Q: What surface does this nanobody cover on its target, the small ribosomal subunit protein uS15 from Helicobacter pylori?

The target sequence is MALNLEKKQEIIKAFATKENDTGSCEVQVALLNERIKLLTEHLKANPKDHSSRLGLLKLVAQRRNLLKYIKRTNHARYVVLIEKLGIKDR

The starting nanobody is QVQLQESGGGLVQPGGSLRLSCAASGFTGDTYAMSWVRQAPGEGREWVSSIYLKTGSPYYADSVKGRFTIARDNVKNTLYLLMDSLKSDDTAVYYCARVELRGFRESWGQGTQVTVSS

Predicted starting complex, target first:
């Protein structure tokens, strides 16, 4: 499920690591996190939408991989990121 | 600008203990997490421990869990690493790092040497 432009820009600004940051791992995780929330709500209302369920699994895997990378390379950033997003440490 | 200075390193025998300190100076009111990271000779940097300052929630690498304790003195703006049951594998330069909530900007100290040897 895609984010509208205004919501995407709001998230980018809130998680930017520098001015004009549109692609850092922090921004990417934040965008993925919001897409996952939206798709999860969609699947609650549409439990037989198997195409969207596959999409959700792909987004979750992408978020996990980025979180593992941030955790390995800068654990303090990882802690701040998961606390801002309400994600459990794994 | 925040400046970090580590201290408390030294030479200690296996099984011994040390307490590292990381003093922060400058404006630190937007610091949300701090970490200890170590680097042994000829190795890459290895994360040791972190603390989320809002909740005090600690995090530990598996290699130090149960032996090391991270703590923060908010009054002194000082981060501590209490190291017990030290092993030769703990020999490294220990760095303190901090991250701000906004922008995830990081700052690092200069490091303090810990040597565990008989």
């Amino acid at each position: 499920m895609a984010l509208n432009l205004e919501k995407k820009q709001e998230i980018i600004k809130a998680f930017a690591t520098k001015e004009n940051d549109t692609g850092s791992c922090e921004v990417q995780v934040a965008l993925l996190n919001e897409r996952i929330k939206l798709l999860t709500e969609h699947l609650k209302a549409n439990p037989k939408d198997h195409s969207s369920r596959l999409g959700l699994l792909k987004l979750v895997a992408q978020r996990r991989n980025l979180l593992k990378y941030i955790k390995r390379t800068n654990h303090a950033r990882y802690v701040v990121l998961i606390e801002k997003l309400g994600i459990k440490d794994r | 600008q925040v400046q970090l200075q580590e201290s408390g390193g030294g030479l200690v025998q296996p099984g011994g203990s040390l307490r590292l300190s990381c003093a922060a100076s400058g404006f630190t009111g937007d610091t949300y997490a701090m970490s200890w990271v170590r680097q042994a000779p000829g190795e890459g940097r290895e994360w040791v421990s972190s603390i989320y300052l809002k909740t005090g929630s600690p995090y530990y690498a598996d290699s130090v869990k149960g032996r090391f304790t991270i703590a923060r003195d908010n009054v002194k703006n000082t981060l501590y690493l209490l190291m017990d049951s030290l092993k030769s594998d703990d020999t490294a330069v220990y760095y303190c790092a901090r991250v701000e909530l906004r922008g995830f900007r990081e700052s690092w100290g200069q490091g303090t040497q810990v040597t565990v040897s008989s």

A: It mainly covers a helical stretch, target His75 to Lys84, where hydrophobic Ala76, Val79 and Val80 lie among charged side chains. Numbering is sequential along each chain, with no antibody scheme. All structures and binding effects here are computed predictions, not laboratory measurements.

Q: What does L101S do in CDR3, where the binder's leucine rests against target Lys84?

A: Computed binding goes down. The mutant has no reliable pose, but serine is probably too short to cover the lysine's hydrocarbon stem.

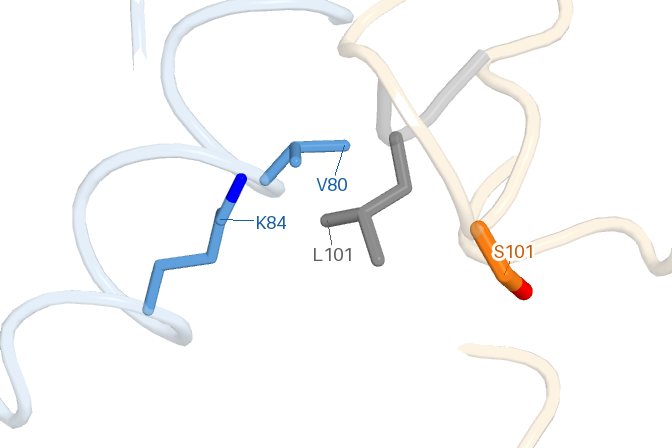
L101S near target Val80 and Lys84, with the old side chain gray, the new one orange and target residues blue. These views use one predicted model apiece and draw its polar contacts as dashes; the text goes by what most predictions agree on, which may be fewer bonds.

Q: Binder Tyr52, in CDR2, touches target Val79 and Glu83. What about Y52R?

A: Predicted affinity is far lower. Arginine might seem a natural partner for Glu83, but no trustworthy structure emerges to explain the result.

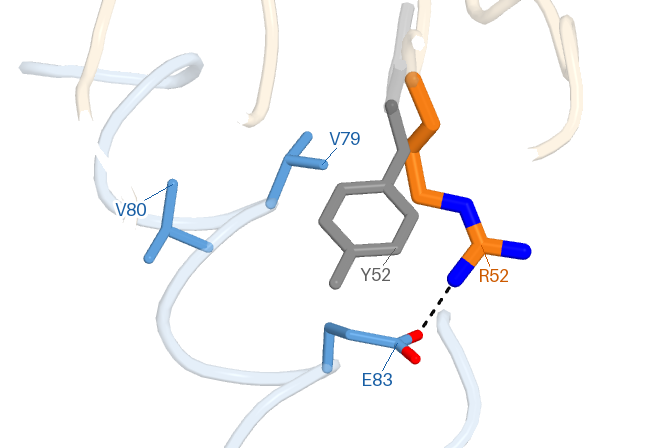
Y52R beside target Val79, Val80 and Glu83.

Q: And Y52L, offering those same residues a leucine?

A: It underperforms in silico. Its placement is uncertain, though leucine may fit this spot less well than the flat ring.

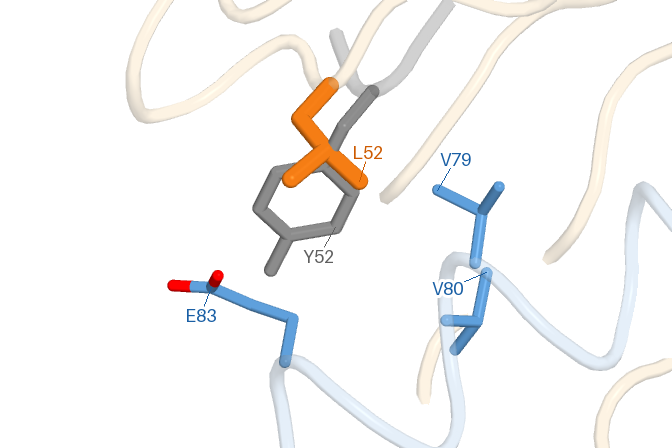
Y52L with target Val79, Val80 and Glu83.

Q: In CDR3, Val99 sits against target Ala76, Arg77 and Val80. How does V99Q fare?

A: It is predicted to bind far worse. No dependable pose is available, but a longer, polar side chain plausibly suits this largely hydrophobic patch poorly.

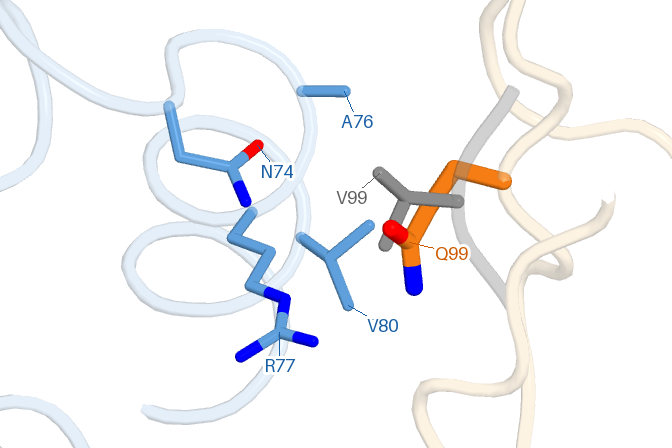
V99Q among target Asn74, Ala76, Arg77 and Val80.

Q: Ser50 in CDR2 hydrogen-bonds to target His75. What happens with S50K?

A: Computed binding drops sharply. The new contacts are unclear; lysine may simply be too long for the space.

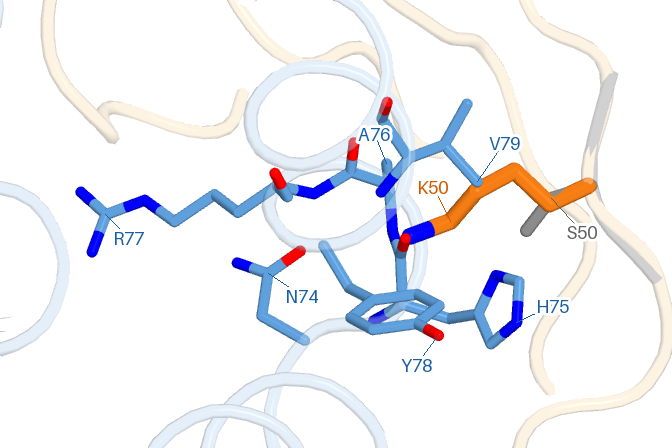
S50K laid onto the earlier design's pose, near target His75, Ala76 and Val79.

Q: What if S50N presents an amide to that histidine?

A: The predicted effect is strongly negative, and the pose is again unresolved. Both replacements are larger than serine, which suggests that size matters here as well as hydrogen bonding.

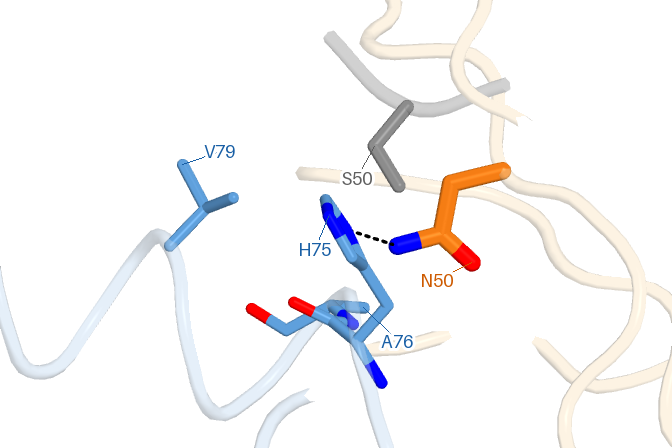
S50N beside target His75, Ala76 and Val79.

Q: Tyr59 in CDR2 contacts target His75, Val79 and Asp89 and hydrogen-bonds to Glu83. What does Y59F do?

A: It underperforms badly in silico. The geometry is uncertain, but only the hydroxyl is removed, so its bond to Glu83 probably matters in this design.

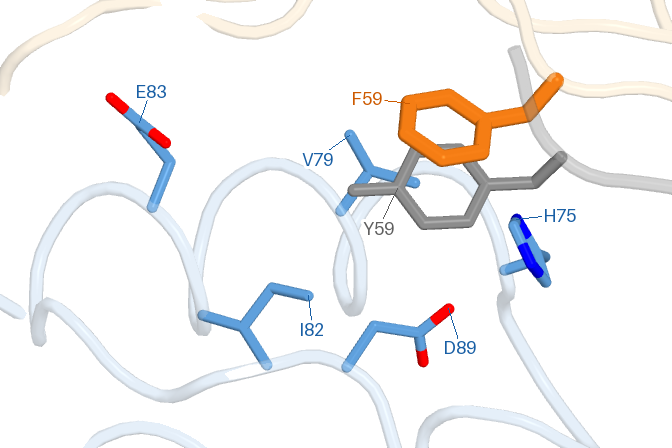
Y59F with target His75, Val79, Glu83 and Asp89.

Q: And Y59E, putting an acid among those neighbors?

A: Predicted affinity is much lower. With no reliable pose, the likely reading is that glutamate gives up the ring's packing and repels target Glu83 and Asp89.

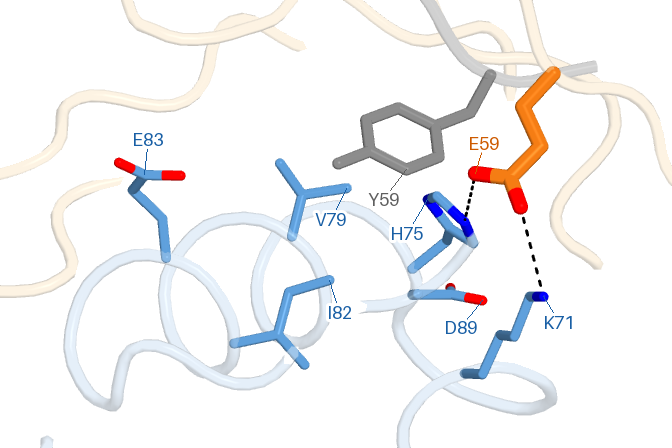
Y59E near target His75, Val79, Glu83 and Asp89.

Q: Back at binder Tyr52, against target Val79 and Glu83, how does Y52F compare?

A: It is predicted to bind worse. The hydroxyl may help when this position holds a ring, but there is no convincing pose to show how.

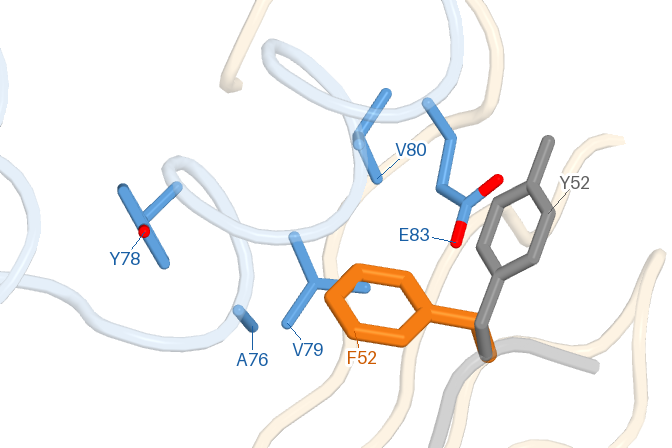
Y52F laid onto the earlier design's pose, beside target Val79, Val80 and Glu83.

Q: What about Y52I at the same spot?

A: Computed binding is about unchanged, so the start remains the best design so far. Isoleucine touches target Glu83 but not Val79. Binder Tyr32 gains packing against Glu83 and Lys84, and Tyr59 against Glu83. Meanwhile binder Ala33 leaves Val79, and Ser50 and Tyr59 lose target His75. These shifts may cancel out.

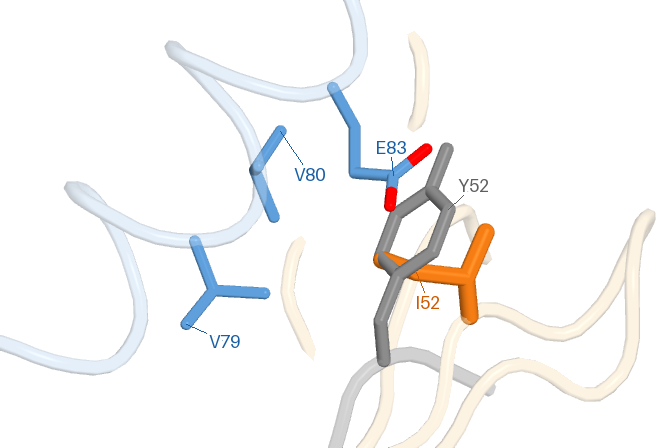
Y52I near target Val79, Val80 and Glu83.

Q: And Y52N, replacing that ring with a small amide?

A: Predicted affinity is higher, making this the best design so far. Asn52 keeps contact with target Val79 and hydrogen-bonds to Glu83. Binder Tyr32 and Lys54 now also touch Glu83, the lysine forming a salt bridge. Hydrogen bonds from binder Tyr59 to Glu83 and from the Phe104 backbone to target Arg77 disappear, but the new polar arrangement seems to outweigh them.

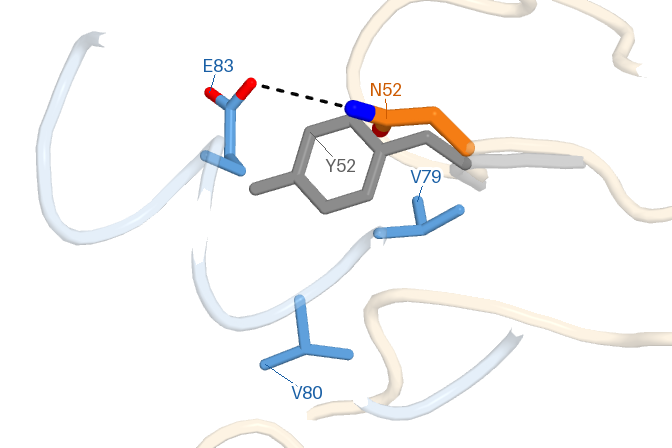
Y52N alongside target Val79, Val80 and Glu83.

Q: With Asn52 in place, Tyr32 in CDR1 lies against target Val80 and Glu83. What does Y32G do?

A: The mutant outperforms in silico, and the swap is kept. Glycine only grazes Val80, while packing is lost between binder Lys54 and Glu83 and between binder Phe104 and target Arg77. The contacts don't explain the gain; perhaps removing the ring lets the loop settle more comfortably.

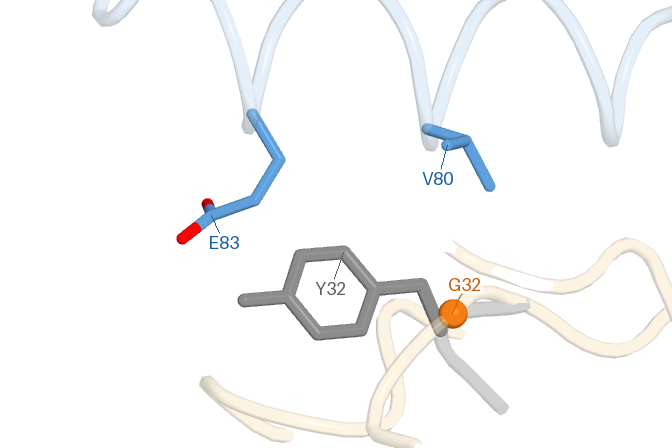
Y32G beside target Val80 and Glu83.

Q: Glu100 in CDR3 hardly reaches target Val80. What comes of E100V?

A: The predicted effect is about neutral, and Glu100 stays. Valine is similarly remote, although binder Leu101 picks up contact with Val80. This side chain probably contributes little to the interface.

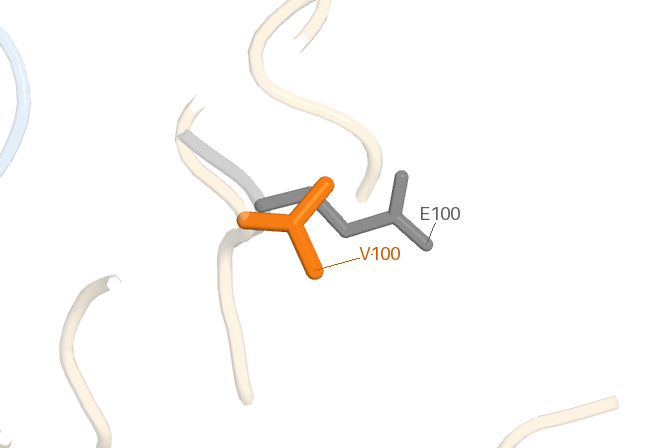
E100V, with no target residue close enough to be drawn.

Q: How about V99I, adding a carbon where the binder meets target Ala76, Arg77 and Val80?

A: Computed binding goes down. Isoleucine keeps Ala76 and Val80 but loses Arg77, which binder Phe104 touches again. Together with the glutamine result, this suggests a space sized for valine.

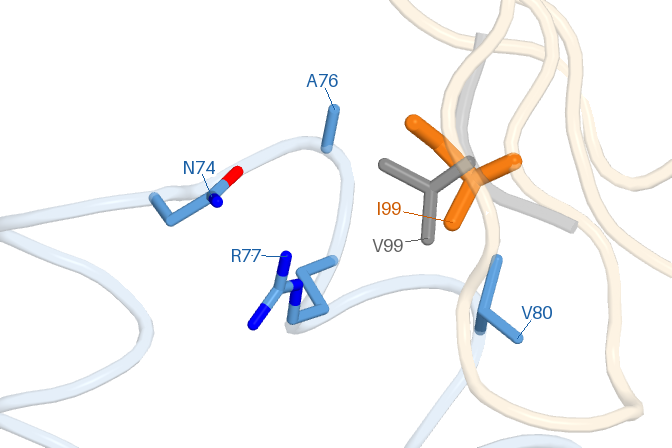
V99I among target Asn74, Ala76, Arg77 and Val80.

Q: Gly103 in CDR3 just brushes target Ala16 and Thr17. What happens with G103Y?

A: It is predicted to bind better and becomes the best design so far. Tyrosine lies along the target loop of Ala16, Thr17, Lys18 and Glu19, and binder Phe104 regains contact with target Arg77. The ring likely helps by covering surface that glycine cannot reach.

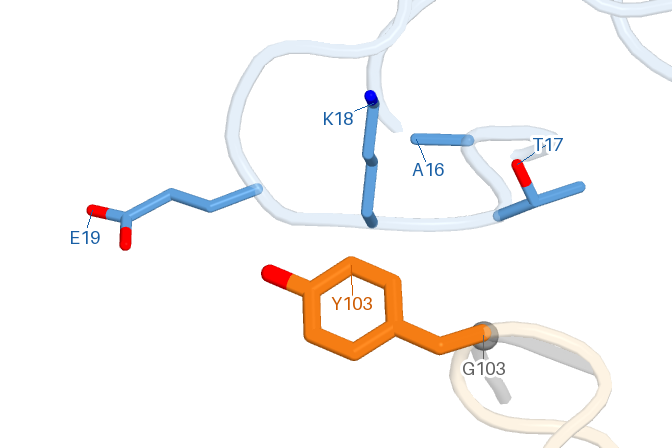
G103Y with target Ala16, Thr17, Lys18 and Glu19.

Q: Binder Gly32 makes only glancing contact with target Val80. What does G32V do?

A: Predicted affinity is lower. Valine reaches Val80 and Glu83, but a hydrogen bond from the binder's Leu101 backbone to target Lys84 is lost. Since tyrosine also trails glycine, bulk here may disturb how the neighboring loops sit.

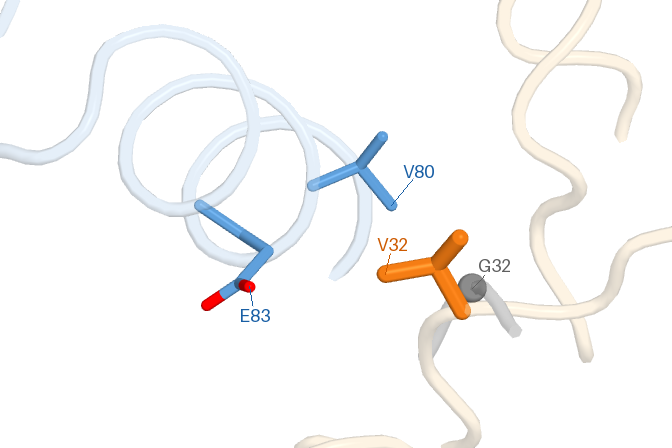
G32V near target Val80 and Glu83.

Q: And S35F in CDR1, where serine scarcely meets target Ala76?

A: The predicted effect is negative. Phenylalanine reaches Ala76, but binder Ala33 loses its own contact there, so the ring may be displacing a well-placed neighbor.

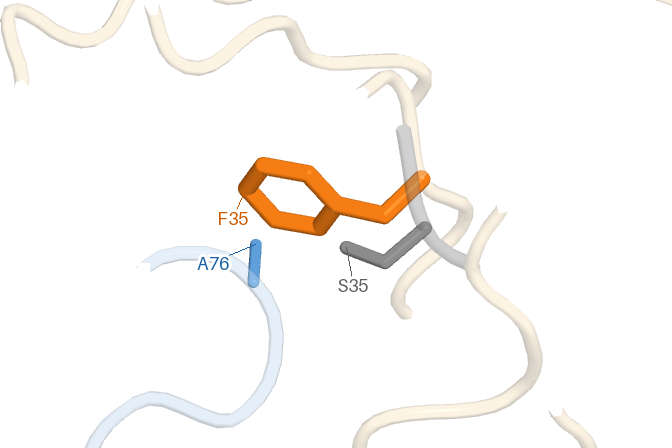
S35F beside target Ala76.

Q: Which design ranks highest overall?

A: The one carrying Y52N, Y32G and G103Y. It is predicted to bind far better than the start, with moderate confidence in the modelled interface.

Its sequence is QVQLQESGGGLVQPGGSLRLSCAASGFTGDTGAMSWVRQAPGEGREWVSSINLKTGSPYYADSVKGRFTIARDNVKNTLYLLMDSLKSDDTAVYYCARVELRYFRESWGQGTQVTVSS

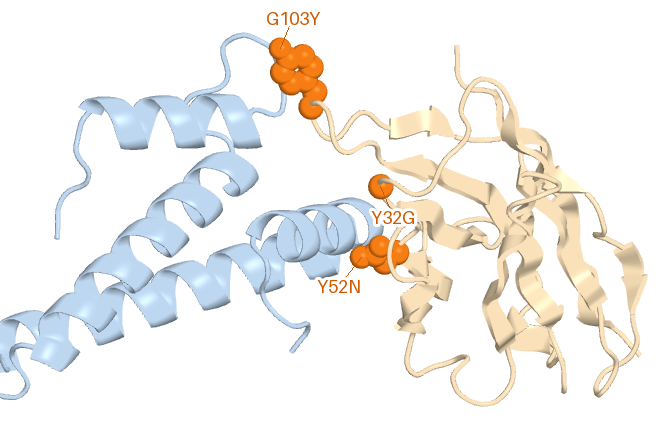
The whole final complex, with the target pale blue, the binder pale orange and the changes Y32G, Y52N and G103Y as orange spheres.

Q: So what does this target want from a binder?

A: The predictions favor compact hydrophobic side chains on the helix, with binder Ala33 and Val99 covering target Ala76, Val79 and Val80, and Leu101 against target Lys84. Aromatic rings surround them. Binder Tyr59 spans target His75, Val79 and Asp89, Tyr103 covers the target loop from Ala16 to Glu19, and Phe104 bridges the helix and the region around target Phe15.

They also favor well-fitted polar partners: binder Ser50 for target His75, and binder Asn52 and Lys54 for target Glu83. Binder Trp47 also rests on His75, and Glu106 pairs with target Asn74 and Arg77. The roles of Ala33, Trp47, Lys54, Phe104 and Glu106 rest on modelled contacts alone, since no swap tests them.

On the binder, the predictions argue for glycine at 32 and against larger residues at 35, 50 and 99, serine at 101, phenylalanine or glutamate at 59, and arginine, leucine or phenylalanine at 52. Added bulk appears useful beside the target loop, while close fit seems to matter more over the helix.